# Designing a minibinder against an M48 family metallopeptidase

Our target was an M48 family metallopeptidase from Gammaproteobacteria, possibly a single domain of the full protein.

Target sequence: MSDWYKQKAFEVFSKRLDQLLSTAPWIKECPSINLRAMRSRWGSCAVNGKITLNTHLIKAPIACIDYVILHELCHHFEHNHSDKFYRLLNQVSPNWKQVKQYLDKAANLYLMT

Starting binder, 63 residues: MSGWPARLYARIYKKSKKLGKRFLSAYRRLMDAEYDPGLLSEEEKEAIWDKMDEIVDEADAIQ

Folding the sequences together gives this model.
């Protein structure tokens, strides 16, 4: 896979993160972003706050990119998928269930081709 | 089990029961850790996710 897609993904994801930070007041400093091509998930958040995003997420609509970023930003508040995590996710991404459903359905297309 | 991991499991199992069972076992360990905070370290969780991706790649290599 060419570095062009990885560079494009980094530029897009960085812009979306910067715009979404205003909705995430618990974030003190803009977290760093790492890109990985992954098969089983769209993103992760390390204990140190570093966010990993799936390079293939670039193929998805902006609303999906925003959802994944917001999901990982919620992990800065609550590392596990507790009730507290989902209450926060509902606040910042109220349509997240529909977006997750779309991504789960589309994953075969985006991650396996 | 629901969502994309369930679809991956079904895809893998169709190619190899052995690989499917290994994928499911790994995923269940991650889910158990959601309810037992001390069960797995962060390094162990990441290793399990990486192993799951290896299993997907191994299953896709089957002709």

The site centred on the target's loop from Met38 to Trp42, with Arg36 on the strand leading into it. It also took in a helix bearing Asp104, Lys105 and Asn108, and another loop bearing His79 and His81. The binder met this surface with three helices.

Nothing here was measured experimentally; every structure and binding effect was a computational prediction. Each variant was built on, and compared with, the best design so far, which I'll call the parent sequence.

## 1. Glu34 to Ser, Trp49 to Gln, Asp53 to Asn

With these three mutations, predicted affinity went sharply down. In the parent, Glu34 on helix 2 hydrogen-bonded to target His81. On helix 3, Trp49 lay against target Ser40 and Arg41, while Asp53 hydrogen-bonded to the backbone of target Arg39 and Ser40 and to the serine's side chain. The variant could not be placed reliably, and we couldn't tell which substitution mattered most.

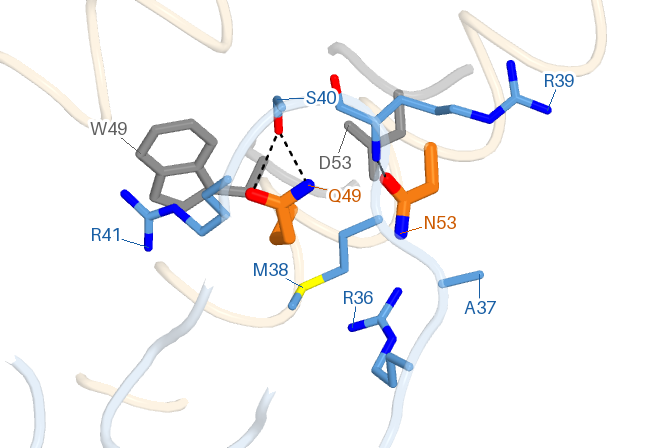
Asp53 to Asn and Trp49 to Gln beside target Arg39, Ser40 and Arg41, with old side chains gray, new ones orange and target residues blue. Dashes in these pictures mark polar contacts in a single prediction; a bond that most other predictions lack is treated as absent in the text.

## 2. Glu34 to Arg, Asp53 to Gln, Asp57 to Asn

Against the parent sequence, this variant lost heavily on predicted affinity, and its binding mode was uncertain. Asp57, on helix 3, had formed a salt bridge with target Arg39. Removing three acids and adding an arginine probably suited this arginine-rich site poorly.

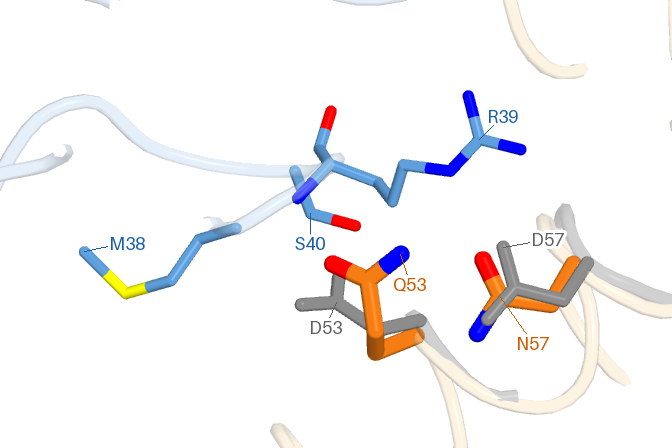
Asp53 to Gln and Asp57 to Asn near target Arg39 and Ser40, with the variant overlaid on the parent's pose.

## 3. Asp50 to Arg

In the modelled complex, this mutation reduced affinity. Asp50, on helix 3, had paired with target Arg36. No dependable pose emerged, but trading an attraction for two neighbouring positive charges was a plausible cause.

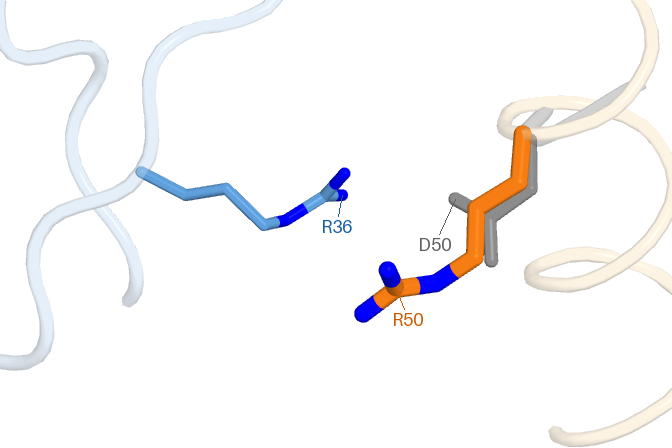
Asp50 to Arg beside target Arg36.

## 4. Pro5 to Gln

This mutation was predicted to give poorer binding. Pro5, early in helix 1, had no consistent contact, and glutamine added a hydrogen bond to the backbone of target Ser40. Its neighbours shifted, though. Binder Trp4 gained contact with target Arg41 but lost its hold on the Arg39 backbone and Asn108. Binder Arg11 also lost its bond to Asn108 and sat near the like-charged Arg39. Apparently the new bond did not cover those costs.

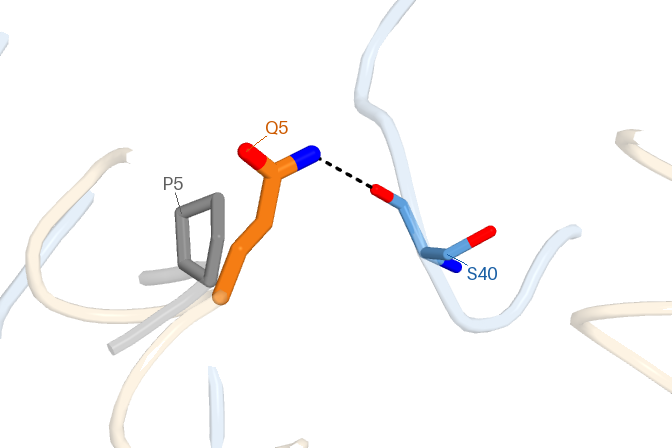
Pro5 to Gln beside target Ser40.

## 5. Leu8 to Ile

The bottom line here was weaker predicted binding. Leu8, on helix 1, had rested on target Ser40. Isoleucine branches closer to the backbone and may have fitted this parent less well, but with no trustworthy pose, the contacts couldn't tell us.

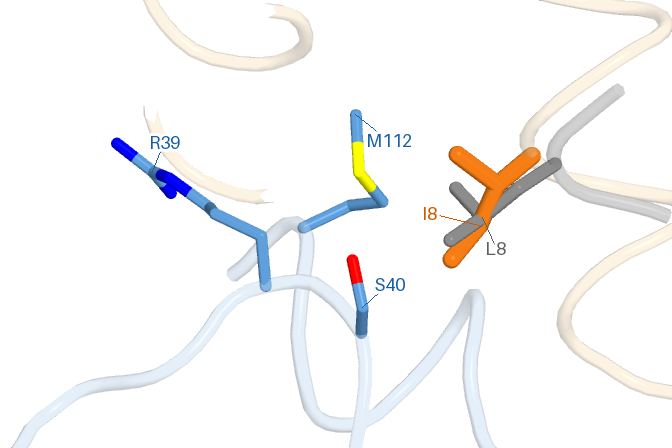
Leu8 to Ile near target Arg39, Ser40 and Met112.

## 6. Trp4 to Met, Pro5 to Gln, Tyr35 to Pro

This variant was predicted to outperform its parent. Trp4 had spanned target Ser40, Asp104, Ala107, Asn108, Leu111 and Met112, and hydrogen-bonded to the Arg39 backbone. The slimmer, flexible methionine kept Ser40, Ala107 and Leu111 and reached Arg41 and Trp42. Gln5 again bonded to the backbone of target Ser40. Pro35, in a loop where tyrosine had made no lasting contact, grazed target Asn80, while binder Glu42 lost a bond to target His79.

Gln5 had been unfavourable alone, so its effect may have depended on its neighbour, although no single mutation could take the credit. All three were carried into the new parent sequence.

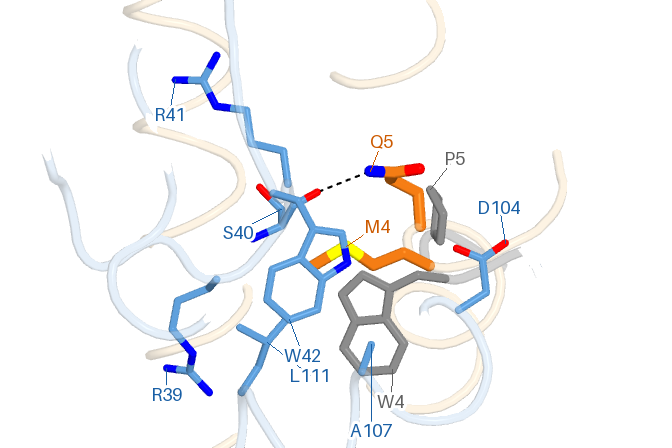
Trp4 to Met and Pro5 to Gln among target Ser40, Arg41, Trp42, Ala107 and Leu111.

## 7. Phe23 to Leu, Glu46 to Gln, Asp50 to Ser

Computed affinity fell steeply with this set, and the binder found no convincing placement. Glu46, on helix 3, had formed salt bridges with target Arg36 and Arg41, and Asp50 another with Arg36. Neutral side chains cannot replace that charge pairing. Phe23, on helix 2, had only brushed target Ser40, but its replacement could also have contributed.

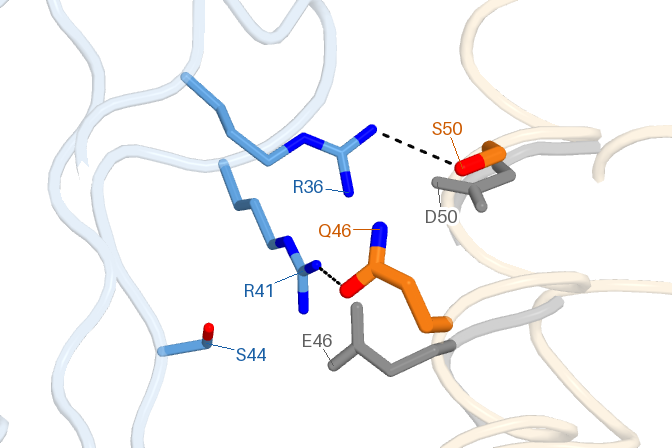
Glu46 to Gln and Asp50 to Ser near target Arg36 and Arg41.

## 8. Gln5 to Leu, Leu8 to Phe, Val56 to Asn

Compared with the parent, this variant lost by a wide margin on predicted affinity. Leu5 still touched target Ser40, but its side chain could not hydrogen-bond. The bulkier Phe8 contacted target Leu111 instead of Ser40, and Asn56 stayed against target Arg39, as valine had. Binder Met4 gained target Asp104 but lost Arg41 and Leu111, and binder Arg7 left target Lys105. Helix 1 seemed to have settled less favourably.

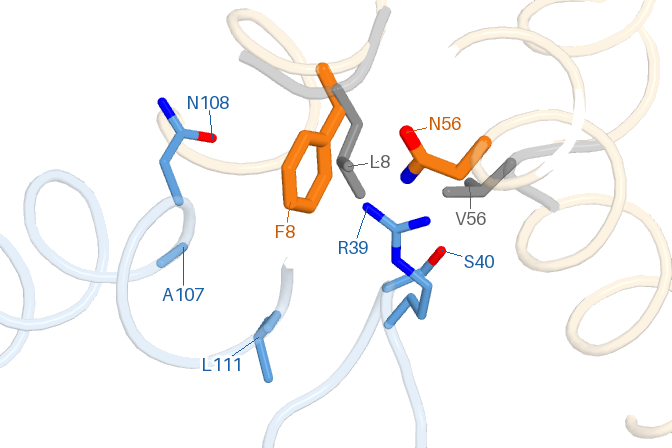
Leu8 to Phe and Val56 to Asn near target Arg39, Ser40 and Leu111.

## 9. Glu34 to Asp, Asp53 to Asn, Asp60 to Glu

Together, these mutations greatly reduced modelled affinity and left the pose unresolved. Two kept their charge, at position 34 facing target His81 and position 60 facing target Arg39. Asn53 kept aspartate's size but swapped an accepting oxygen for a donor group, making it a reasonable, though unproven, suspect.

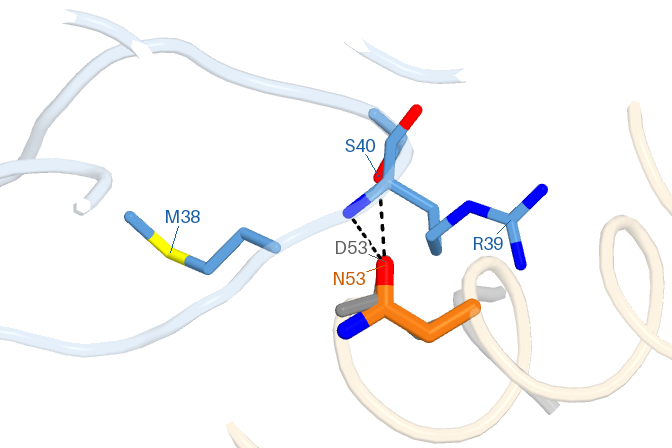
Asp53 to Asn beside target Met38, Arg39 and Ser40.

## 10. Arg7 to Trp, Glu34 to Leu, Trp49 to Leu

The prediction for this trio pointed to much poorer binding, with no reliable pose. Arg7, on helix 1, had touched target Lys105 and bonded to the Asp104 backbone. Leucine at 34 could not reproduce the side-chain hydrogen bonding to target His81, and at 49 it offered less surface to target Ser40 and Arg41. Any of the three could have hurt.

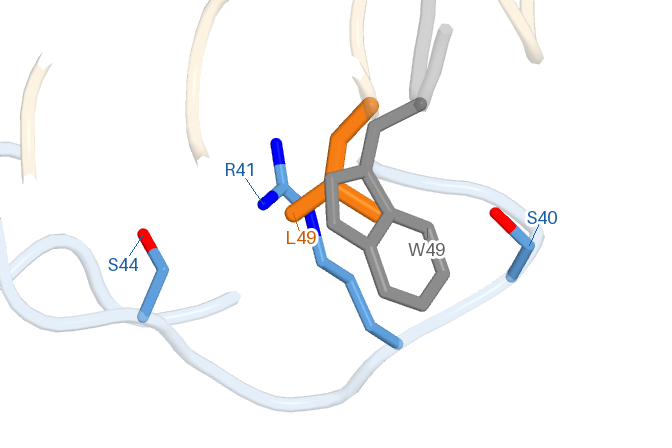
Trp49 to Leu near target Ser40 and Arg41, with the variant superimposed on the parent's pose.

## 11. Asp53 to Tyr

The upshot of this single mutation was far weaker predicted binding. Here position 53 was tested alone. The model could not settle on a complex, but a large, neutral ring was unlikely to replace a compact carboxylate bonded to target Arg39 and Ser40. That fitted the earlier variants carrying asparagine or glutamine here.

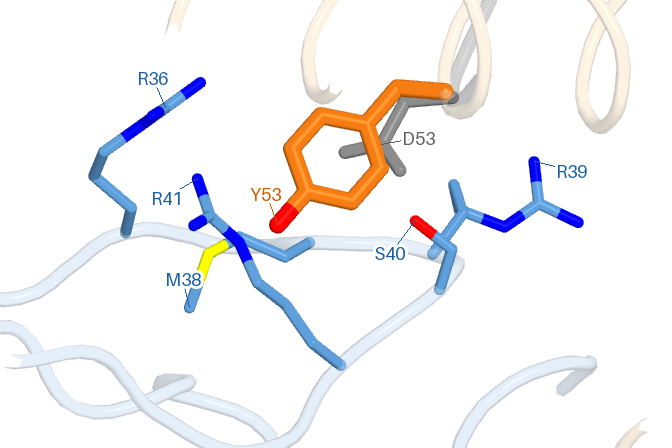
Asp53 to Tyr near target Arg39 and Ser40, with the variant overlaid on the parent's pose.

## 12. Arg11 to Trp, Pro35 to Tyr, Asp53 to Asn

This binder was predicted to underperform the parent badly, and its position was uncertain. Arg11, on helix 1, had touched target Met112 and sat near Arg39, while Pro35 had only skimmed target Asn80. Any relief from removing the like-charge pairing may have been outweighed by tryptophan's bulk or the loss of Asp53.

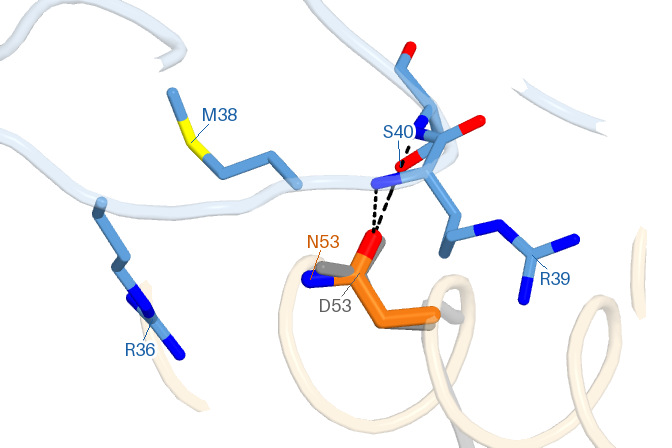
Asp53 to Asn near target Arg36, Arg39 and Ser40.

## 13. Arg7 to Thr, Glu34 to Asp, Glu42 to Lys

Predicted affinity went down with this combination. Thr7 touched target Asn108, giving up arginine's contacts with Asp104 and Lys105. Asp34 preserved the hydrogen bonds to target His81. Lys42, on helix 3, still lay against target Val47, but brought positive charge to an already basic site. The contacts cast more suspicion on positions 7 and 42 than on 34.

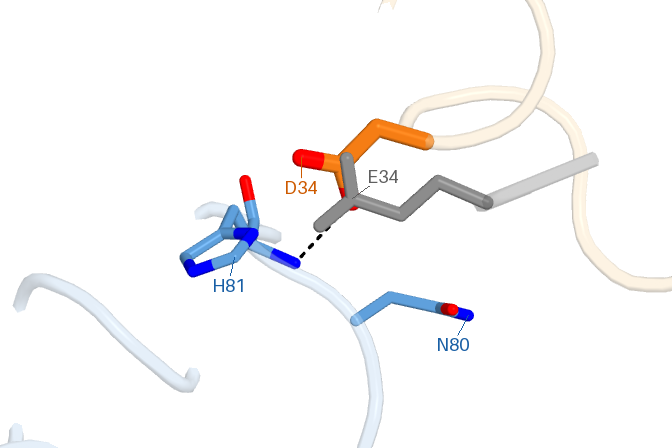
Glu34 to Asp beside target Asn80 and His81.

## 14. Met4 to Phe, Glu42 to Asp, Asp50 to Phe

Set against the parent sequence, this variant lost on computed affinity. Phe4 touched the same target residues as methionine, and Asp42 added a hydrogen bond to the backbone of target Val47. Phe50, however, made no stable contact where aspartate had paired with target Arg36. That missing salt bridge was the likeliest explanation, consistent with the other replacements at 50.

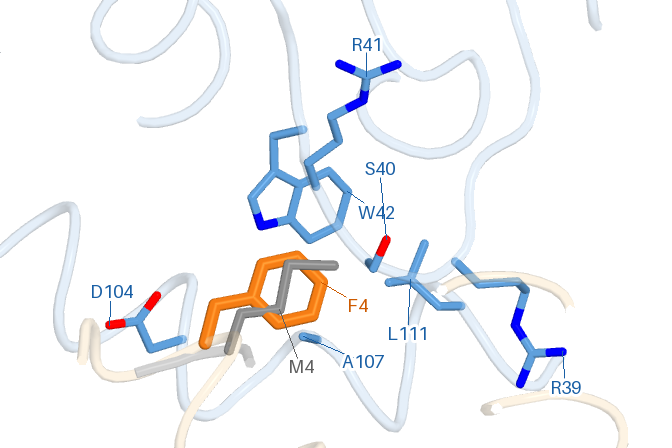
Met4 to Phe among target Ser40, Arg41, Trp42, Ala107 and Leu111.

## 15. Phe23 to Thr

In the model, this was a strongly affinity-reducing mutation that left no credible pose. Phe23's faint contact with target Ser40 could hardly explain that. Perhaps the ring supported the binder's own helical packing, which would also fit the earlier variant carrying the smaller leucine.

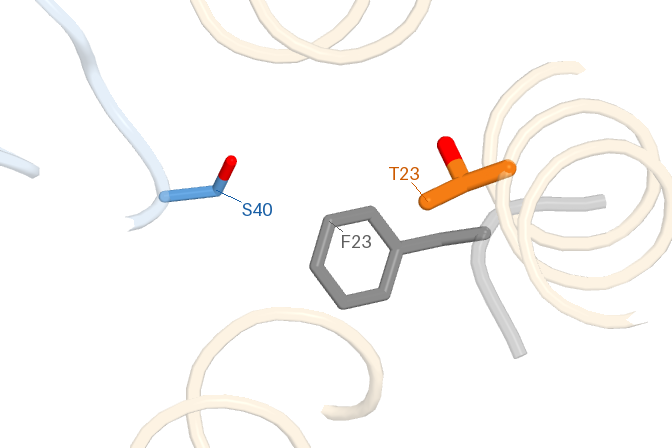
Phe23 to Thr near target Ser40.

## 16. Arg7 to Trp, Trp49 to Gln, Asp53 to Gln

Evaluating these mutations gave much weaker predicted binding, without a well-defined complex. Besides altering the contact with target Asp104 and Lys105, they removed both the aromatic face and the carboxylate that had held target Arg39, Ser40 and Arg41. Glutamine probably substituted poorly for that pair.

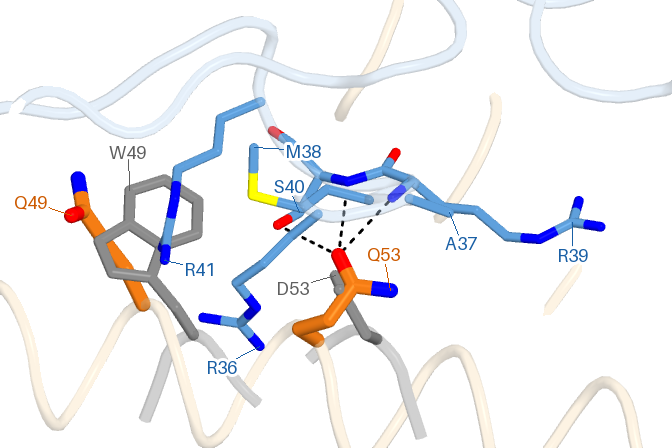
Asp53 to Gln and Trp49 to Gln beside target Arg39, Ser40 and Arg41.

## 17. Glu34 to Asp

The verdict on this mutation alone was improved predicted binding. Aspartate kept the hydrogen bonds to target His81, both backbone and side chain, and added contact with Asn80, although binder Met4 lost target Leu111. The shorter acid may have fitted this loop more snugly. Its companions in variants 9 and 13 had probably masked the benefit. Asp34 joined the parent sequence.

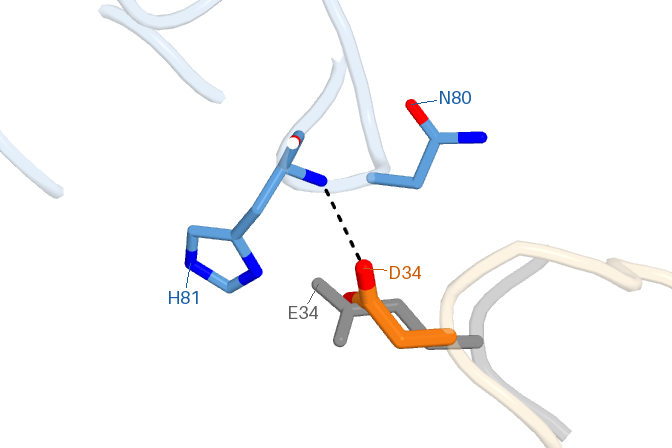
Glu34 to Asp next to target Asn80 and His81.

## 18. Ala47 to Ser

This binder was predicted to perform about like its parent. Neither residue at this helix 3 position made sustained contact with the target. Binder Met4 regained target Leu111 with no evident benefit, and Ala47 was retained.

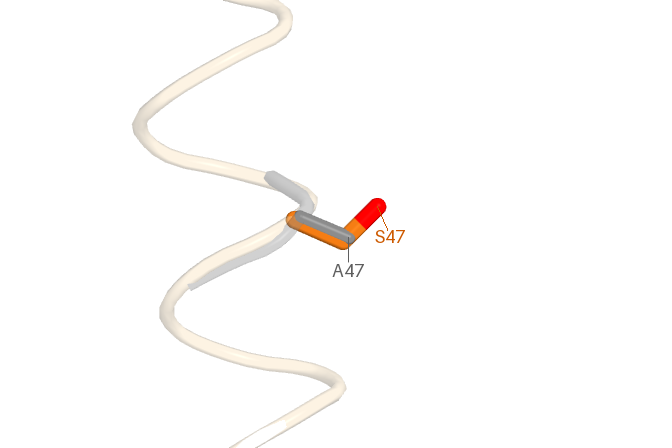
Ala47 to Ser, with no target residue close enough to be drawn.

## 19. Arg7 to Glu, Leu8 to Ile, Ala26 to Leu

With these mutations, predicted affinity went up. Glu7 stayed against target Lys105, and its backbone hydrogen-bonded to Asn108. An acid beside that lysine may have been more comfortable than arginine, though no salt bridge appeared. Ile8 kept the contact with target Ser40, while Leu26, on helix 2, stayed off the target as alanine had. Binder Met4 gained target Asp104, and binder Phe23 now packed against Ser40.

Ile8 had been unfavourable alone in an earlier parent, so context seemed to matter, and the credit could not be divided. All three were kept.

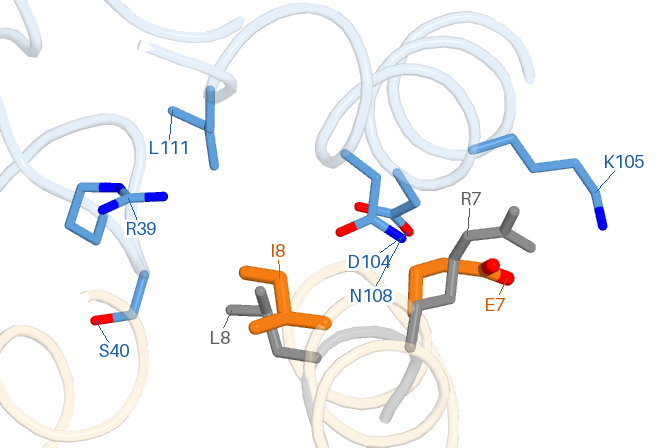
Leu8 to Ile and Arg7 to Glu near target Ser40, Lys105 and Asn108.

## What the target wanted from a binder

Variant 19 was the best design overall, with a confidently modelled interface and far better predicted binding than the start. It carried Met4, Gln5, Glu7, Ile8, Leu26, Asp34 and Pro35.

Final sequence: MSGMQAEIYARIYKKSKKLGKRFLSLYRRLMDADPDPGLLSEEEKEAIWDKMDEIVDEADAIQ

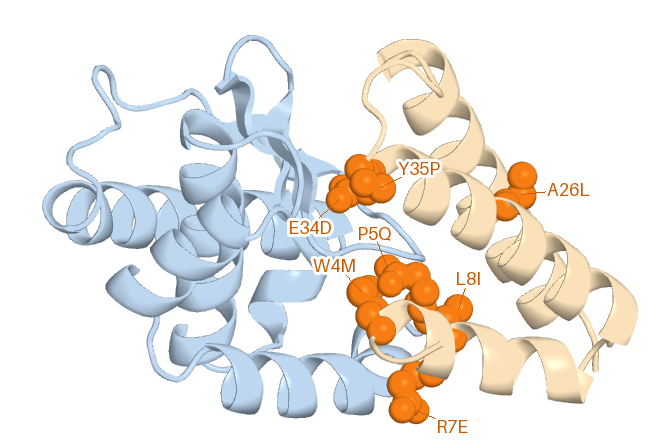
The whole final complex, with the target pale blue, the binder pale orange and side chains that differ from the start as orange spheres.

The predictions favoured an acidic face on binder helix 3: Glu46 and Asp50 for target Arg36, Glu46 also for Arg41, and Asp57 and Asp60 for Arg39. Binder Asp53 supplied a compact hydrogen-bond acceptor for the target's loop, and Trp49 a broad aromatic surface beside it. At position 34, they favoured a short acid facing target Asn80 and His81.

On helix 1, they favoured a flexible hydrophobic residue at 4, a hydrogen-bonding one at 5, an acid at 7 and an aliphatic one at 8, though these succeeded only in combinations.

They argued against replacing Asp53, neutralising or reversing the acids facing the target's arginines, and shrinking binder Phe23, however little of the target it touched.